The target is an acyl-CoA thioester hydrolase from Gammaproteobacteria: MGHINNTVLPMWFESARSGIFQIFNPGLDLAKWNLILRKIDVDFLAQTYYEYPAQVRTRIGHIGQSSFVVEHELWQRDQKTATGSAVMIFFDYNTQQKLEIPADIRAELQKLS

The starting binder is a 117-residue nanobody: EVQLVESGGGLVQPGGSLTLSCAASGFTISGLIMAWYRQAPGKKRELVAYILFELDLDYMKSVKGRFTISRDNAKNSVYLQMNSLRAEDTAVYYCAALDQRRGRLYWGQGTLVTVSS

Structure prediction before any mutation:
């Protein structure tokens, strides 16, 4: 039984989002954190095996005024074994209010579409 | 009551090692981003290391290869193993926890590390 545990995939997808975090917060300083994670989902399409290399492919989907969707695919041996997504909100932790995504950040997200 | 409590600080000679611990109470650290910060006298508080789940971690350049961040969700704790300590590592070290779902950042009160001959 060389399968990875279903609870591992959300962690791999979250790890793959660190580049997105850096667009909003280049130093990854928790005191300047500015994203809320609203929702995640994972769809298990096939078993992913421990013995073989696996790749997470990440892109940006829909970009709203304050929100955006990060989309993930898990690939192994040229087969898509899972998909996932995360809905994220640009957010001010001090005021507890949503923020409009600035044009320069929006442009960076669009490059990853 | 939500609390992060650091321990393990103290006086150590250059080249020595020290393990810092951070125990959380009043909330669970599972699923949170955990980090260590430090603040040397007269300087701004700076990020030392963070850990996002077991697989995604990073360090400031000056400590890379010498410090290791880890977590134990069963003990609700995070650790900083500090090796090859230098005088420049002297600082108050703070534990931090980020809850992205609730939009909350928690801080400990700090533990002093002094590296001196």
């Amino acid at each position: 039984m060389g399968h990875i545990n279903n609870t591992v995939l959300p962690m791999w997808f979250e790890s793959a989002r660190s580049g997105i975090f850096q667009i909003f917060n280049p130093g990854l300083d928790l005191a300047k954190w500015n994203l809320i994670l609203r929702k995640i989902d994972v769809d298990f399409l096939a078993q992913t095996y421990y013995e073989y290399p696996a790749q997470v492919r990440t892109r940006i989907g829909h970009i709203g005024q304050s929100s955006f969707v990060v989309e993930h695919e898990l690939w192994q041996r040229d087969q898509k074994t899972a998909t996932g997504s995360a809905v994220m909100i640009f957010f001010d932790y001090n005021t507890q209010q949503k923020l409009e995504i600035p044009a320069d950040i929006r442009a960076e997200l669009q490059k990853l579409s | 009551e939500v609390q992060l409590v650091e321990s393990g600080g103290g006086l150590v000679q250059p080249g020595g090692s020290l393990t810092l611990s951070c125990a959380a109470s009043g909330f669970t650290i599972s699923g949170l981003i955990m980090a260590w910060y430090r603040q040397a006298p007269g300087k701004k508080r700076e990020l030392v290391a963070y850990i996002l789940f077991e697989l995604d971690l990073d360090y400031m350049k000056s400590v890379k290869g010498r410090f290791t961040i880890s977590r134990d969700n069963a003990k609700n704790s995070v650790y900083l193993q500090m090796n090859s300590l230098r005088a420049e590592d002297t600082a108050v070290y703070y534990c931090a926890a980020l809850d992205q779902r609730r939009g909350r950042l928690y801080w400990g009160q700090g533990t002093l590390v002094t590296v001196s001959s």

The site spans a target helix bearing Met11, Glu14, Ser15 and Ser18, a loop from Leu28 to Trp33, and nearby Leu37, Tyr93 and Gln96. The binder's CDR2 faces the helix, its CDR1 and framework meet the loop, and its CDR3 reaches from the loop to the remaining residues. Numbering is sequential along each chain and follows no antibody scheme. All structures and binding outcomes here are computed, not measured.

## Gly103→Phe

Gly103, in the binder's CDR3, hydrogen-bonds through its backbone to target Gln96. The Gly103→Phe mutant is predicted to bind far less tightly than the starting design, which is retained. The mutant cannot be placed reliably on the target, so its contacts are unknown, though a bulky ring may disturb the fit of CDR3.

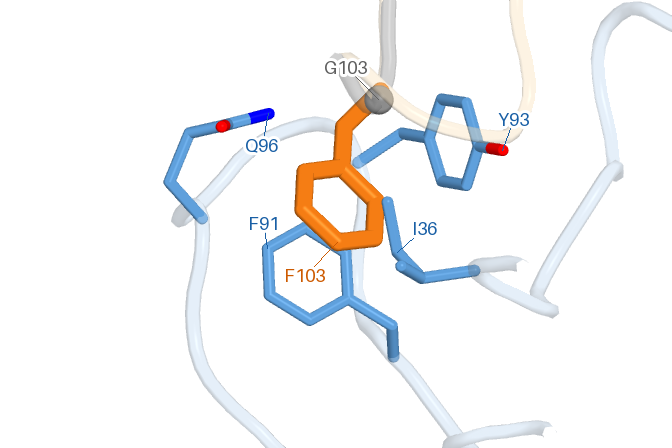
Gly103→Phe laid onto the starting pose near target Ile36, Phe91, Tyr93 and Gln96, with the old side chain gray, the new one orange and target residues blue. Only one of the repeated predictions is pictured each time, with dashes for its possible hydrogen bonds; the discussion ignores those that don't recur across predictions.

## Tyr50→Ile

Consider Tyr50→Ile, at a CDR2 position that rests against target Leu28. Predicted affinity is raised, and the replacement is carried forward. Ile50 keeps the Leu28 contact, while binder Ile33 and Gln100 now reach target Phe21, and Ile33 leaves target Leu30. The smaller side chain may let its neighbors settle differently against the target.

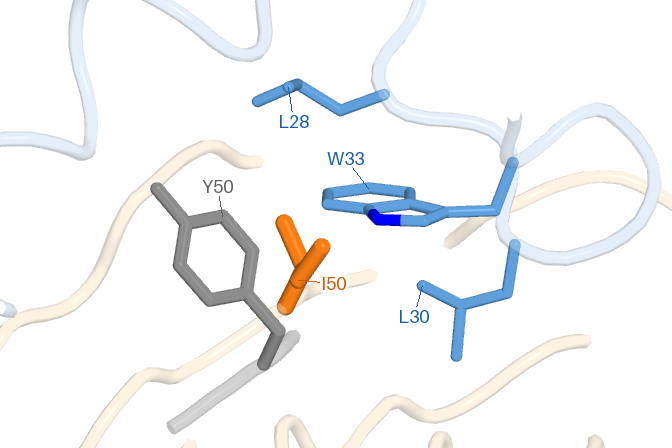
Tyr50→Ile with target Leu28, Leu30 and Trp33.

## Leu52→Phe/Phe53→Asn

In the best design so far, binder Leu52 contacts target Glu14 and Phe21, and binder Phe53 contacts target Met11 and Glu14. The predicted effect of Leu52→Phe/Phe53→Asn is favorable, and both replacements are kept.

Phe52 only grazes the target. Asn53 preserves the old packing and adds hydrogen bonds to target Glu14, Ser15 and the Met11 backbone. Binder Glu54 and Leu55 also reach Met11, although some contacts elsewhere lapse. The new hydrogen bonds plausibly drive the gain, but this mutant does not separate the two replacements.

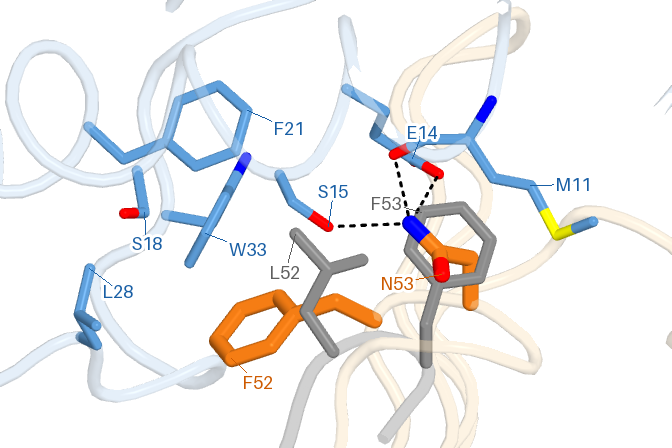
Leu52→Phe/Phe53→Asn with target Met11, Glu14, Ser15, Phe21 and their neighbors.

## Asn53→Tyr

Binder Asn53 now hydrogen-bonds to Met11, Glu14 and Ser15 of the target helix. The Asn53→Tyr mutant is expected to bind far less tightly than the best design so far. Tyr53 merely lies against Glu14, and binder Asp56 loses its hydrogen bond to Ser15. The ring probably holds its hydroxyl too far out to substitute for the short amide.

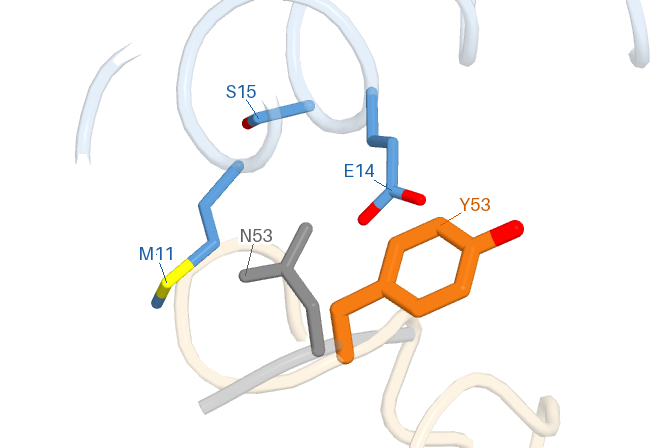
Asn53→Tyr with target Met11, Glu14 and Ser15.

## Asn53→Met

Asn53→Met exchanges the same helix-bonded amide for a flexible, nonpolar side chain. Modelled affinity is sharply lowered, so Asn53 stays. Met53 still touches target Met11 and Glu14 but forms no hydrogen bonds with them, suggesting that packing alone is a poor substitute here.

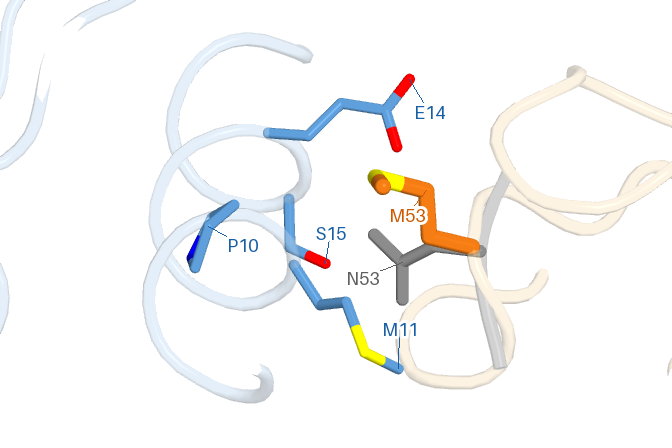
Asn53→Met with target Pro10, Met11, Glu14 and Ser15.

## Asp56→Phe

At this stage, CDR2 residue Asp56 touches and hydrogen-bonds to target Ser15. The computed effect of Asp56→Phe on binding is favorable, and this mutant becomes the best design so far.

Phe56 lies across target Glu14, Ser15, Ser18 and Phe21. Binder Phe52 now packs against Glu14 and Phe21 too, and binder Leu55 meets target Trp12. Broader coverage of the helix apparently outweighs the loss of hydrogen bonds to target Ser15 and Trp33. Removing a negative charge near Glu14 may also help.

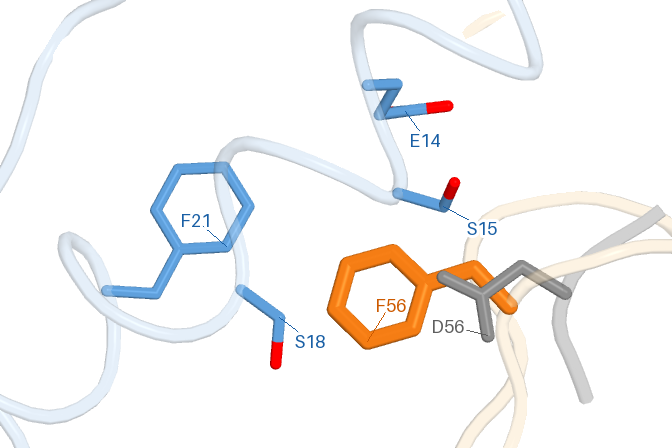
Asp56→Phe with target Glu14, Ser15, Ser18 and Phe21.

## Phe56→Tyr

Phe56→Tyr adds a hydroxyl to the ring covering target Glu14, Ser15, Ser18 and Phe21. The mutant is predicted to bind about as tightly as the best design so far, and Phe56 stays. Tyr56 keeps these contacts and adds a hydrogen bond to Ser18, which may only repay the cost of taking the hydroxyl out of water.

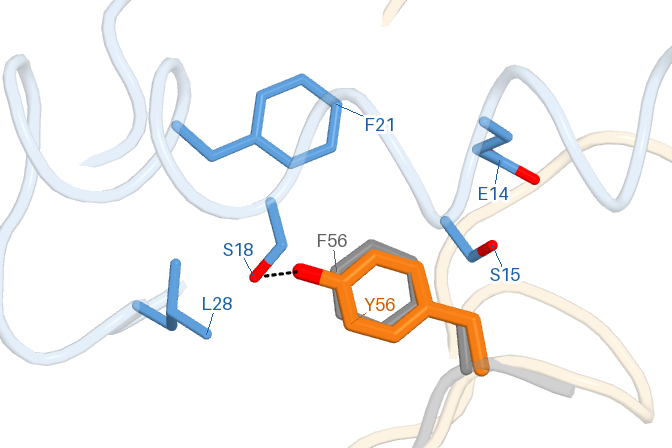
Phe56→Tyr with target Glu14, Ser15, Ser18, Phe21 and Leu28.

## Asn53→Val

Consider Asn53→Val, which removes an amide still bonded to target Glu14 and the Met11 backbone. Predicted affinity falls steeply, and the replacement is dropped. Val53 makes only a backbone hydrogen bond to Glu14, and binder Phe56 loses target Phe21. The likely cause is again a side chain unable to supply the amide's bonds.

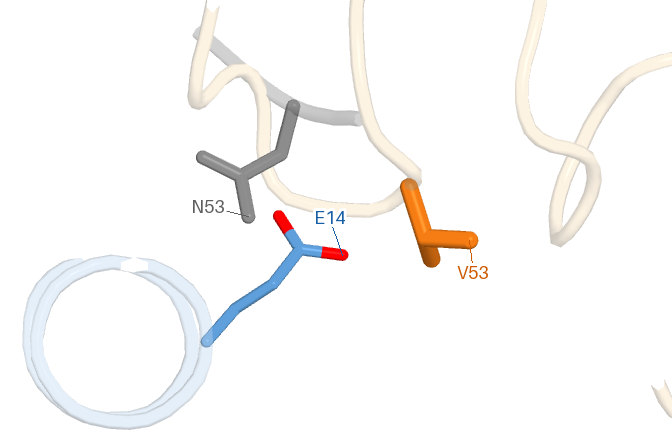
Asn53→Val beside target Glu14, with the earlier binder laid onto the new pose.

## Arg101→Tyr

CDR3 residue Arg101 makes only glancing contact with target Ile36 and Leu37. Arg101→Tyr is computed to be neutral for binding and is not adopted. Tyr101 does rest against Leu37, but this position seems too peripheral for that to matter.

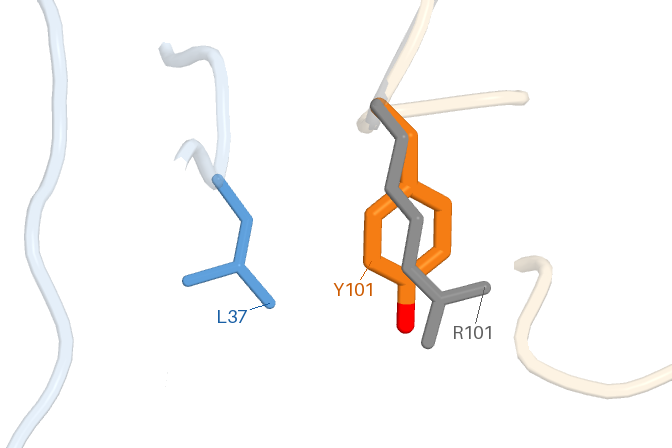
Arg101→Tyr with target Leu37.

## Ile33→Leu

Binder Ile33, in CDR1, sits against target Leu30 and Trp33. The Ile33→Leu mutant is predicted to bind less tightly than the best design so far. Leu33 touches the same residues, but binder Ile50, Phe56 and Gln100 lose packing against target Leu30, Glu14 and Leu37, respectively. Although Gln100 gains contact with Trp33, the altered branching appears to unsettle the surrounding fit.

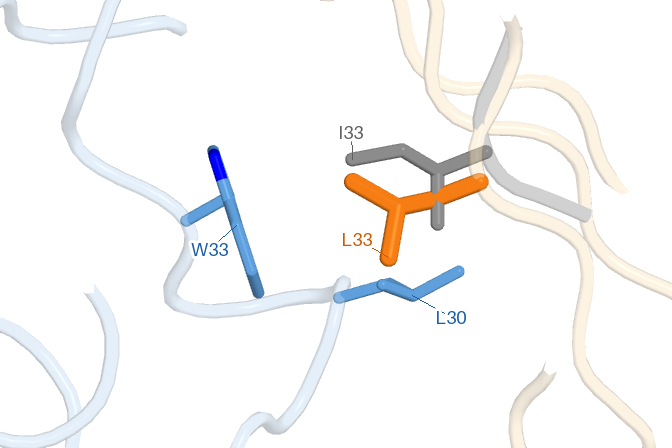
Ile33→Leu with target Leu30 and Trp33.

## Asn53→Tyr alongside Phe56

Asn53→Tyr recurs with Phe56 in place, replacing the amide bonded to target Met11 and Glu14. Relative to the best design so far, expected affinity is lowered. Tyr53 contacts both residues but hydrogen-bonds to neither. The preference for asparagine thus holds in both backgrounds, probably because of its polar contacts.

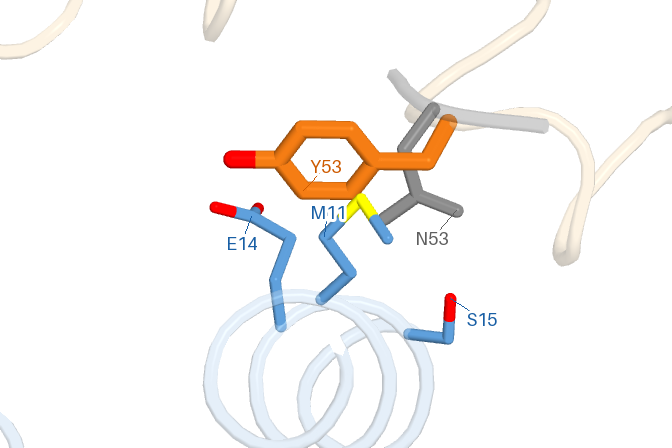
Asn53→Tyr in the Phe56 design, with target Met11, Glu14 and Ser15.

## Phe56→Lys

Phe56→Lys puts a flexible, charged chain in place of the ring spanning target Glu14, Ser15, Ser18 and Phe21. The predicted effect is unfavorable. Lys56 touches only the serines and forms no salt bridge with Glu14. This suggests that the position benefits from aromatic surface, beyond simply avoiding a negative charge.

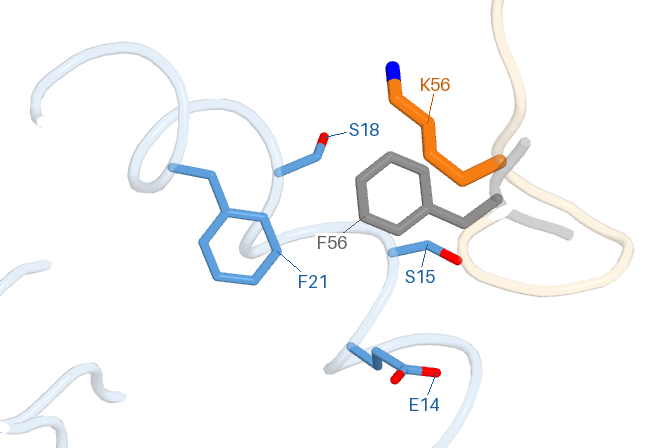
Phe56→Lys with target Glu14, Ser15, Ser18 and Phe21.

## Gly103→Leu

Binder Gly103 still makes its backbone hydrogen bond to target Gln96. The Gly103→Leu mutant is modelled as binding less tightly than the best design so far. Leu103 keeps that bond and reaches target Ile36 and Phe91, but binder Gln100 trades its backbone pairing and packing with target Leu37 for a different hydrogen bond. As with phenylalanine, added bulk may shift CDR3.

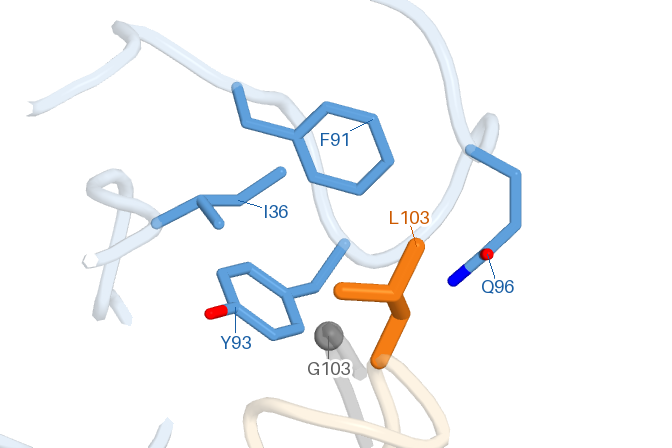
Gly103→Leu with target Ile36, Phe91, Tyr93 and Gln96.

## Glu54→Ile

Consider Glu54→Ile, at a CDR2 position that only brushes target Met11. Predicted affinity is essentially unchanged, and Glu54 stays. Ile54 is just as loosely engaged, which probably explains why exchanging charge for hydrophobicity matters little.

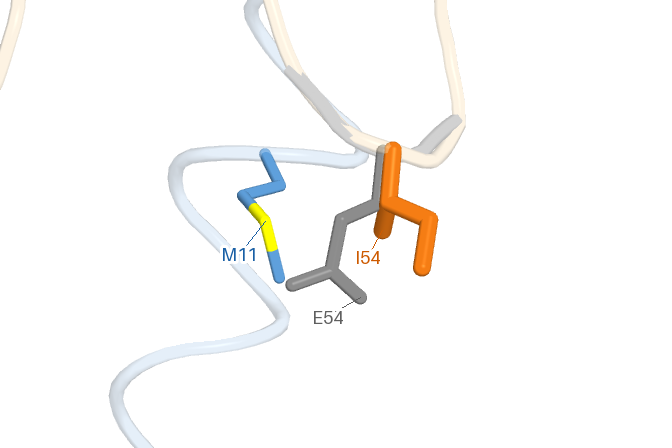
Glu54→Ile with target Met11.

## Gln100→Arg

Binder Gln100 lies against target Leu37, and their backbones are hydrogen-bonded. The computed effect of Gln100→Arg is neutral, so it is not carried forward. Arg100 preserves these contacts, touches target Trp33 and forms a salt bridge with target Glu14. The cost of desolvating and ordering a long, charged side chain may cancel those gains.

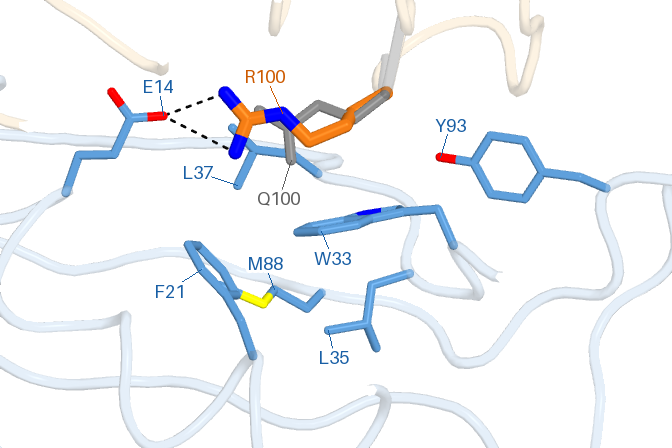
Gln100→Arg with target Glu14, Trp33, Leu37 and surrounding residues.

## Leu98→Phe

CDR3 residue Leu98 nestles among target Leu30, Trp33 and Tyr93. The Leu98→Phe mutant is predicted to bind less tightly than the best design so far. Phe98 keeps the same partners, but binder Ala35 loses target Leu30, and binder Gly103 loses its bond to target Gln96. Despite new contacts elsewhere, the larger ring seems to push neighboring residues out of place.

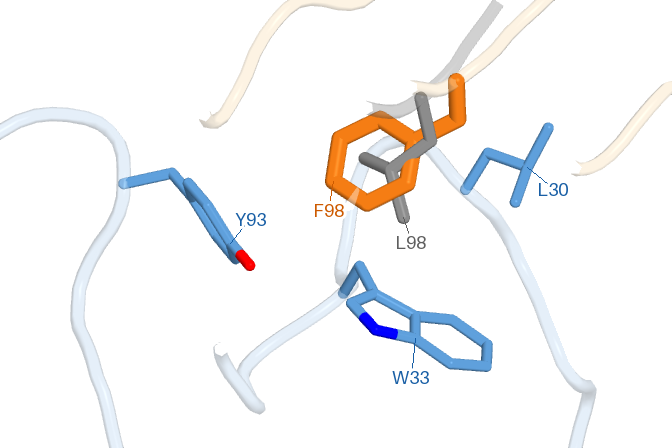
Leu98→Phe with target Leu30, Trp33 and Tyr93.

## The resulting design

The best design overall carries Tyr50→Ile/Leu52→Phe/Phe53→Asn/Asp56→Phe, all in CDR2. Its interface is modelled with confidence, and it is predicted to bind far better than the start.

Its sequence is: EVQLVESGGGLVQPGGSLTLSCAASGFTISGLIMAWYRQAPGKKRELVAIIFNELFLDYMKSVKGRFTISRDNAKNSVYLQMNSLRAEDTAVYYCAALDQRRGRLYWGQGTLVTVSS

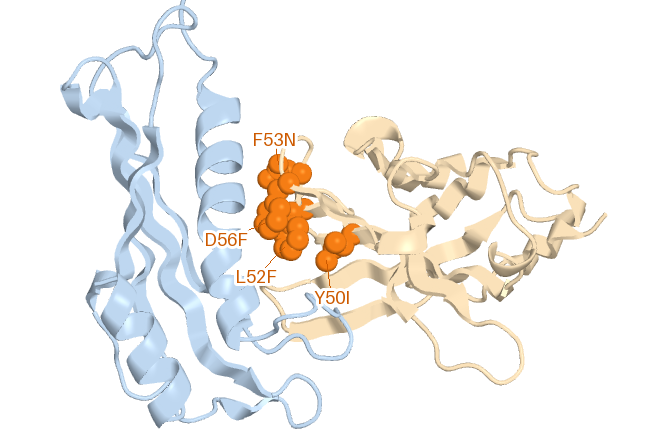
The whole final complex, with the target pale blue, the binder pale orange and the side chains that differ from the start as orange spheres.

## What the target favors

Along the target helix, the predictions favor a short polar side chain flanked by aromatic packing. Binder Asn53 hydrogen-bonds to target Glu14 and the Met11 backbone, while Phe or Tyr at binder position 56 covers the helix from Glu14 to Phe21. Binder Phe52 packs alongside, though its own contribution is not isolated.

Around target Leu30 and Trp33, they favor aliphatic side chains of the appropriate shape: binder Ile33, Ile50 and Leu98. Binder Ala35, Tyr37 and Leu105 also contact this loop but are not varied. In CDR3, the favored arrangement preserves backbone hydrogen bonds from binder position 100 to target Leu37 and from binder Gly103 to target Gln96.

The predictions disfavor Tyr, Met or Val at binder position 53, Asp or Lys at 56, Leu at 33, Tyr at 50, Phe at 98, and bulky residues at 103. Positions 54, 100 and 101 tolerate the replacements tried without clear gain. An added contact is therefore best judged together with what it displaces elsewhere in the interface.